Researcher: The target is the chemotaxis protein CheW from Methanomicrobiales: MDGYIEIVDFELGGEHYALDIHLVREIVEMKPITEIPRTPPYIKGIMNLRGEITTILSLNELLSVPEKMDGDRKIIVLVPETSQGSNVGMIVDDVHSVMHVPESDIDLSREGYGDEVTDYLRGIIKIRREGGGEEDELTSLILWLDMKRLLENFFADAART

The starting minibinder is: MESLPQLLLELQKAANNGGAEEVEKFVKSVKEDIKGNEELREEYGEILEEYAKALIKFLKENQ

Structure prediction before any mutation:
Amino acid sequence: MDGYIEIVDFELGGEHYALDIHLVREIVEMKPITEIPRTPPYIKGIMNLRGEITTILSLNELLSVPEKMDGDRKIIVLVPETSQGSNVGMIVDDVHSVMHVPESDIDLSREGYGDEVTDYLRGIIKIRREGGGEEDELTSLILWLDMKRLLENFFADAART
Amino acid sequence: MESLPQLLLELQKAANNGGAEEVEKFVKSVKEDIKGNEELREEYGEILEEYAKALIKFLKENQ
Repeated sequence: MDGYIEIVDFELGGEHYALDIHLVREIVEMKPITEIPRTPPYIKGIMNLRGEITTILSLNELLSVPEKMDGDRKIIVLVPETSQGSNVGMIVDDVHSVMHVPESDIDLSREGYGDEVTDYLRGIIKIRREGGGEEDELTSLILWLDMKRLLENFFADAART
Repeated sequence: MESLPQLLLELQKAANNGGAEEVEKFVKSVKEDIKGNEELREEYGEILEEYAKALIKFLKENQ
């Protein structure tokens, strides 16, 4: 008996990614970001969201994926528990939909990938469409991110032991 | 010492929880912790000050 996961489908650099919906507090439109000089390039600045200061990151920069400057970019705001109680929002190139995905449609293999993006994947979601013919057809792949691992790697306190 | 990105998130929490006063306290505490470490002073010091200044300005303007 297989379980399901619920994810938000979004884009970075023309590729589809997934983030577990339980990590998402809300998705908002781009608004002016107050930039802060000399921060790492993935820290875009701060924004006021309903009276709370939120740090805005570029997920493209974190994963070394090109930005699409002509898109209708969105901010995925994470639940504070994902970022140790801090308010964090992630800029992405676009957000599509919430999906229910059977675990049987997910390839959990982590062997042999070797680049930065693959190091932060929980798996690859295989999307199949019931075709006009008689068979299910693999139509797309969605890269399922391990957001906690990504944030831990960039924000982890390895020096405080 | 926490990484610089983590320290910036802690400053944001300080701003949200305690306003400008808590931001100032946090920056002072971190600067004391790193004052004997030239590498960390060079890497962290100015950025922390700029981030704190931006947070305080942001708090004033959004009151």

Modeller: Every structure and binding outcome here is computed, not measured.

Researcher: The first candidate has Q6→M and Q12→N in helix 1, and F58→M in helix 3. Q6 grazes target Q84 and F155, Q12 hydrogen-bonds to target T55 and N87, and F58 lies against target T34, I46, M47, N48 and I53.

Modeller: Predicted binding is stronger, making this the reference. M6 settles against target Q84 and F155, N12 bonds to target T55 and the I53 backbone, and M58 keeps its predecessor's partners except T34. Shorter asparagine may suit the target's strand edge, but no mutation can be credited alone.

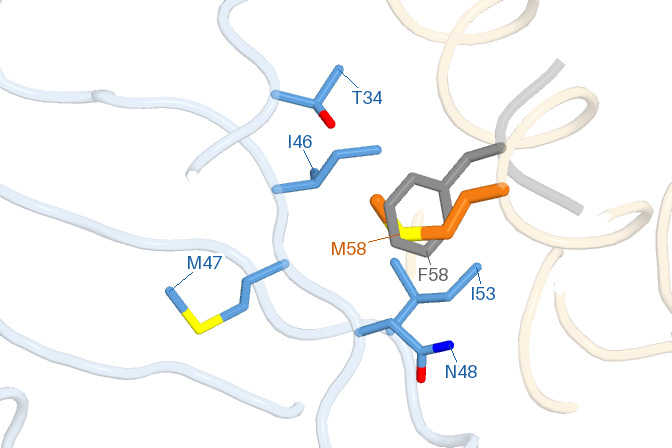
F58→M beside target I46, M47, N48 and I53, with the old side chain gray, the new orange and the target blue. Dashes in these pictures mark polar contacts in a single prediction; only those that persist from model to model count as bonds in the text.

Researcher: What about E46→Q in helix 3? E46 forms a salt bridge with target R38.

Modeller: Predicted affinity holds level, and the reference stays. Q46 still leans on R38 without the charge pairing, which therefore seems dispensable.

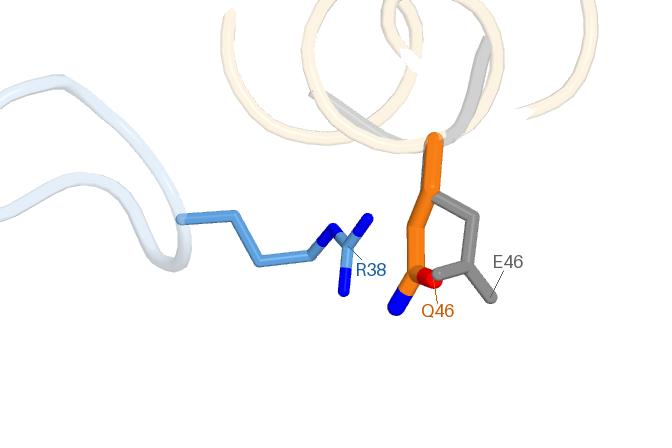
E46→Q beside target R38.

Researcher: And N16→M in helix 1? N16 touches target I53 and bonds to its backbone.

Modeller: The modelled interface is comparable, so N16 stays. Both binder positions 12 and 16 lose their bonds to that backbone, but methionine's nonpolar contact with I53 may compensate.

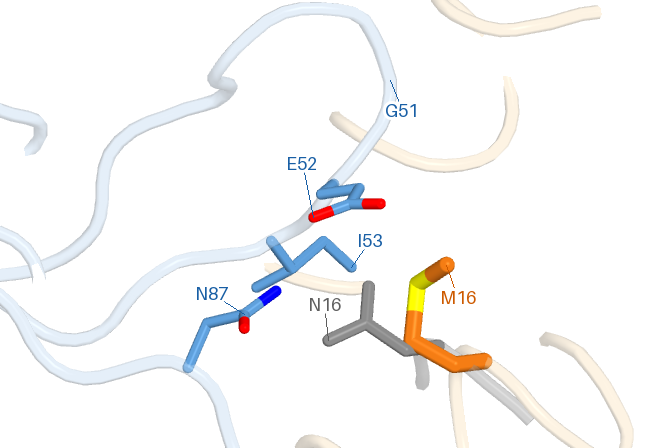
N16→M near target E52 and I53.

Researcher: Y51→F, in helix 3, removes a hydroxyl bonded to target T55. The ring rests on target I36 and I46.

Modeller: That is a predicted gain and becomes the reference. F51 keeps both isoleucines, while binder N12 adds a bond to the target's T55 backbone. This greasy patch probably favors a fully nonpolar ring.

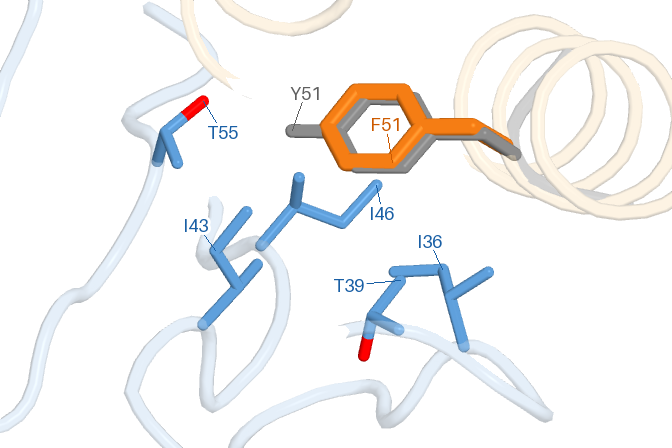
Y51→F among target I36, I46 and T55.

Researcher: Next come L9→N, N16→M and I47→Q. In helix 1, L9 meets target T55, S86, V88 and F155, and N16 bonds to target I53. In helix 3, I47 touches target R38 and T39.

Modeller: Predicted affinity is far lower, with no reliable placement of the binder. N16→M was tolerated earlier, so suspicion falls on the polar replacements for hydrophobic L9 and I47.

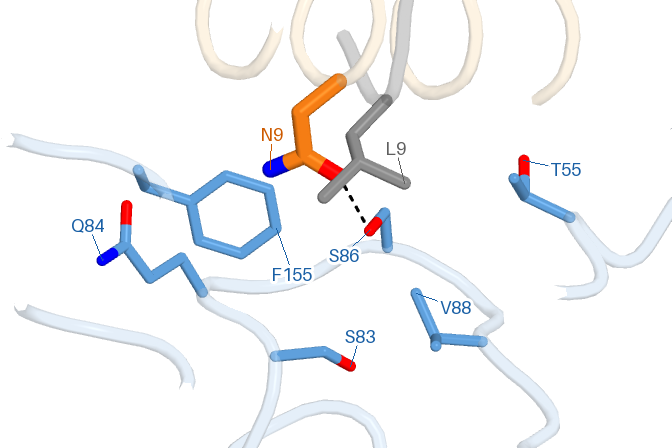
L9→N near target T55, S86, V88 and F155.

Researcher: How about L8→I, N12→F and A54→D? L8 brushes target T39 and I43, N12 bonds to target I53 and T55, and A54, in helix 3, touches target I36.

Modeller: A large predicted loss follows, and the binding geometry is uncertain. Phenylalanine cannot make asparagine's side-chain hydrogen bonds, and aspartate brings charge to a nonpolar spot. Either could be responsible.

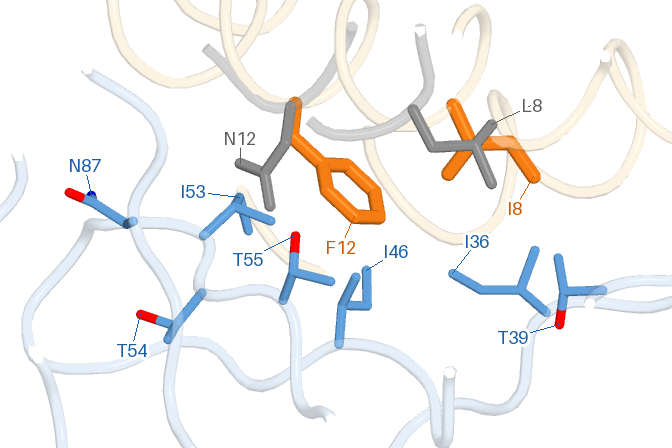
N12→F and L8→I near target T39, I53 and T55.

Researcher: And F51→K alone, replacing the ring against target I36 and I46?

Modeller: It is expected to be a much weaker binder, with no dependable docking arrangement. Lysine likely loses the ring's packing and puts a charge among hydrophobic side chains.

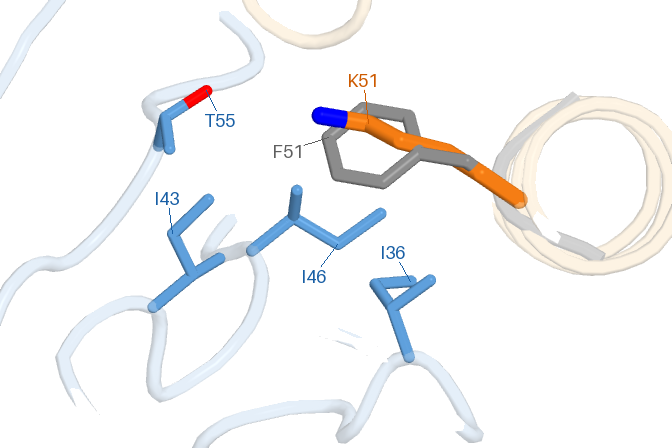
F51→K near target I36 and I46.

Researcher: Consider S3→F, N16→A and E46→D. S3, in the opening loop, bonds to the backbone of target F155, N16 to that of target I53, and E46 pairs with target R38.

Modeller: The modelled interface deteriorates sharply. D46 keeps the salt bridge, but F3 and A16 make no lasting contact, and binder M6 leaves target F155. Losing those polar anchors may loosen helix 1.

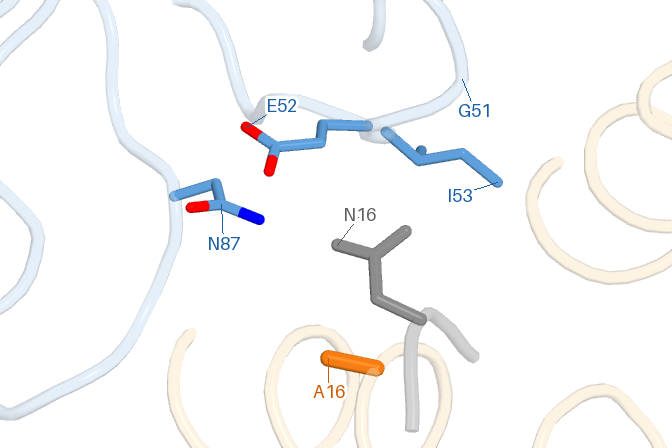
N16→A near target E52 and I53.

Researcher: What of P5→L, L9→I and K13→V, all in helix 1? P5 touches target Y42 and F155, L9 sits by target V88 and F155, and K13 bonds to the backbone of target Q84.

Modeller: Predicted binding is essentially unchanged, so the reference stands. L5 additionally reaches target L57 and F154, I9 retains only target T55 and S86, and V13 trades its bond for contact with target S86. Extra packing at position 5 may offset the losses.

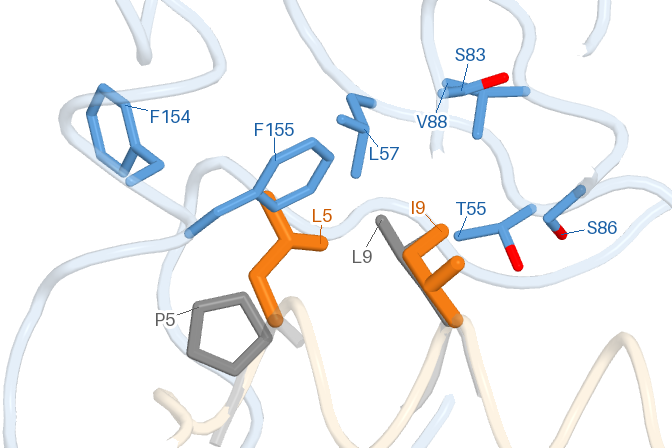
L9→I and P5→L near target T55, L57, F154 and F155.

Researcher: N12→H alone changes the residue bonded to target I53 and T55. How does it fare?

Modeller: Predicted affinity drops steeply, and the binder has no trustworthy position. Histidine can hydrogen-bond, but its rigid ring probably fits poorly where glutamine and asparagine are accommodated.

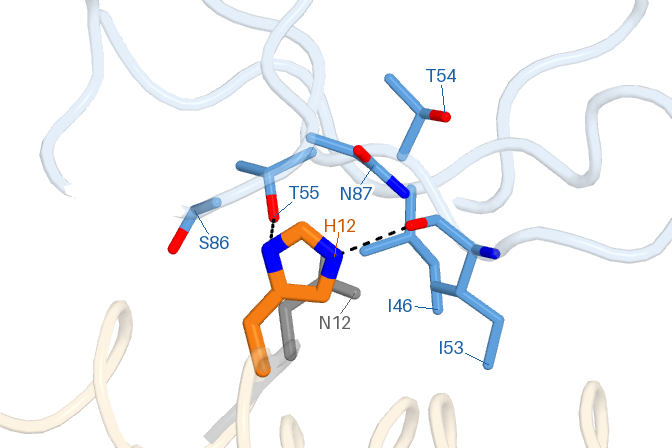
N12→H near target I53 and T55.

Researcher: Then M6→E, E43→R and A54→P? M6 contacts target Q84 and F155, A54 contacts target I36, and E43, in helix 3, has no regular partner.

Modeller: Predicted binding is far weaker. E6 keeps only F155, P54 still meets I36, and R43 stays unengaged. Proline may distort helix 3, and glutamate is a poor match for an aromatic neighbor, but their effects are not separated.

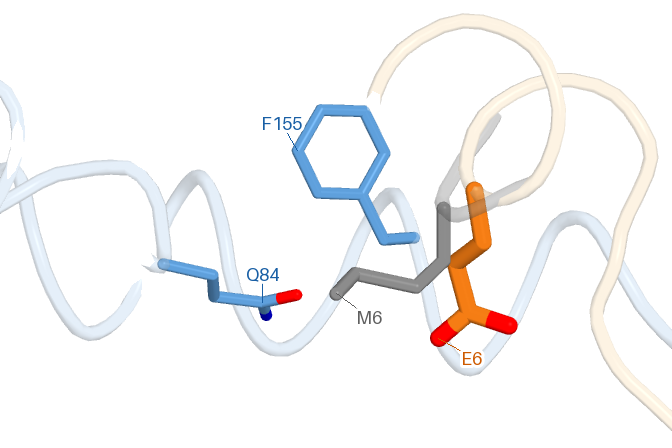
M6→E beside target Q84 and F155.

Researcher: E43→D, I47→L and L55→F all fall in helix 3. E43 is free, I47 meets target R38 and T39, and L55 rests on target I46 and I53.

Modeller: The predicted loss is large. D43 remains free, L47 loses T39, and F55 keeps both isoleucines. Binder L9 also loses target T55, so the bulkier ring may displace helix 1.

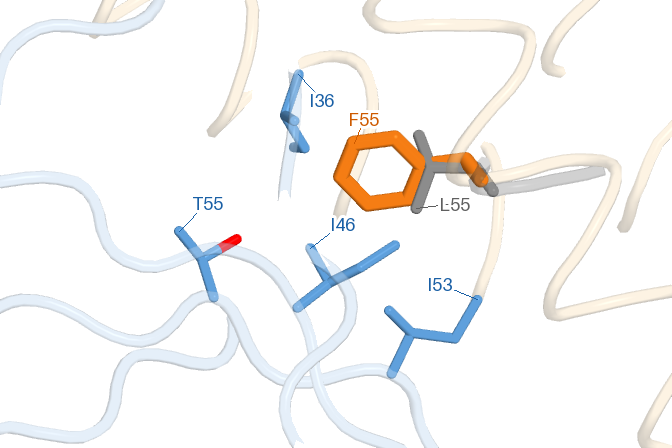
L55→F among target I36, I46 and I53.

Researcher: What about L4→I, E43→R and N62→Q? L4, in helix 1, touches target P40, E43 has no partner, and N62, late in helix 3, bonds to target N48 and the G51 backbone.

Modeller: This candidate is expected to be a far weaker binder. I4 leaves P40, R43 finds no partner, and Q62 preserves the bonds. Binder N12 loses some hold on target I53 and T55, but the contacts do not clearly explain so large a drop.

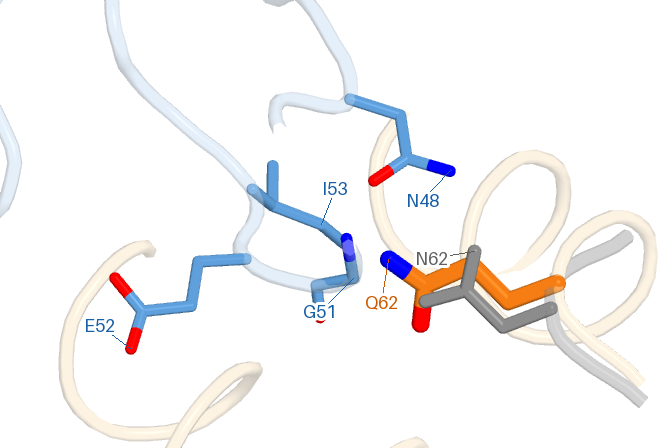
N62→Q beside target N48 and G51.

Researcher: And P5→A, N16→K and M58→F? P5 lies against target Y42 and F155, N16 bonds to target I53, and M58 covers target I46, M47, N48 and I53.

Modeller: Predicted affinity is much lower, and no convincing complex emerges. The starting design accommodated F58, so reduced packing at position 5 or the new charge at 16 seems more suspect.

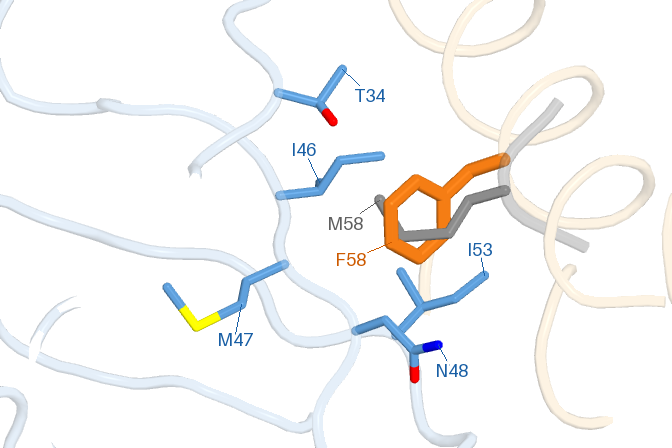
M58→F near target I46, M47, N48 and I53.

Researcher: E50→K reverses a charge in helix 3, where E50 touches target P37.

Modeller: The modelled interface neither improves nor deteriorates appreciably, and E50 stays. K50 only skims target I36 and P37, suggesting a peripheral position where charge matters little.

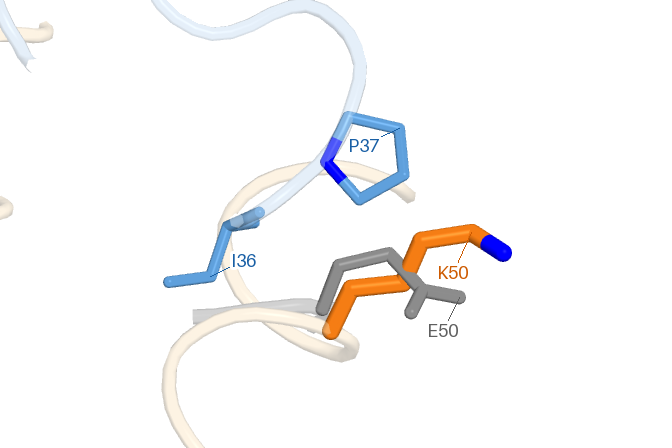
E50→K near target I36 and P37.

Researcher: What happens with E2→P, Y44→W and E50→D? Neither E2, in the opening loop, nor Y44, in helix 3, consistently meets the target, while E50 touches target P37.

Modeller: Predicted affinity is higher, and this becomes the reference. P2 grazes target D157 and A158, W44 stays off the interface, and D50 skims target I36 and P37. Binder S3 switches its bond from the backbone of target F155 to that of A156. Removing a negative charge near target D157 may help, though the cause is not isolated.

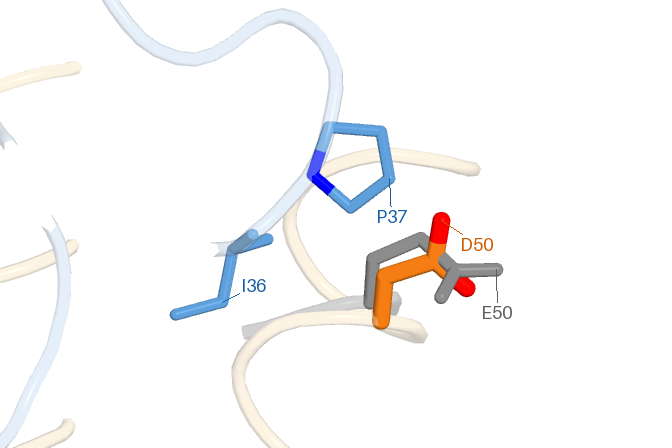
E50→D near target I36 and P37.

Researcher: Which design is best overall?

Modeller: That one, carrying E2→P, Q6→M, Q12→N, Y44→W, E50→D, Y51→F and F58→M. Its modelled interface is confident, and its predicted binding is far stronger than the starting design's: MPSLPMLLLELNKAANNGGAEEVEKFVKSVKEDIKGNEELREEWGEILEDFAKALIKMLKENQ

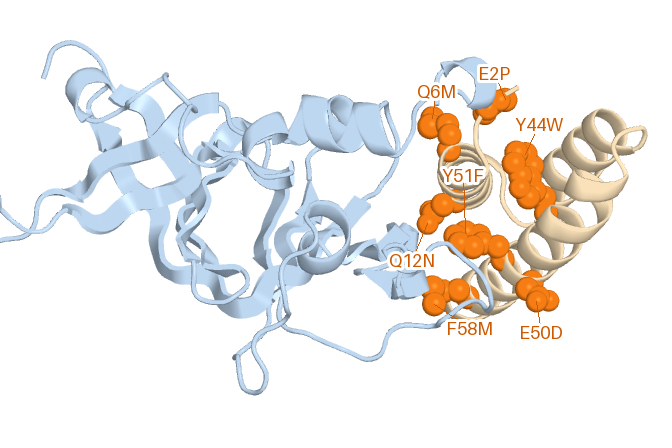
The final complex, with the target pale blue, the binder pale orange and mutated side chains as orange spheres.

Researcher: What does this target want from a binder?

Modeller: The predictions favor hydrophobic cover for target I36, I46 and I53, supplied by binder F51, A54, L55, M58 and L59, and nonpolar binder residues at 5, 6 and 9 around target F155. They also favor a small amide at binder position 12, bonding to target I53 and T55. Binder S3, N16 and N62 add hydrogen bonds, although methionine can serve at 16, and the charges at 46 and 50 appear negotiable.

The clearest things to avoid are lysine at binder position 51 and a ring at 12. With less certainty, since these came in combinations, the predictions also disfavor polar residues at 9 and 47, aspartate or proline at 54, and extra bulk at 55.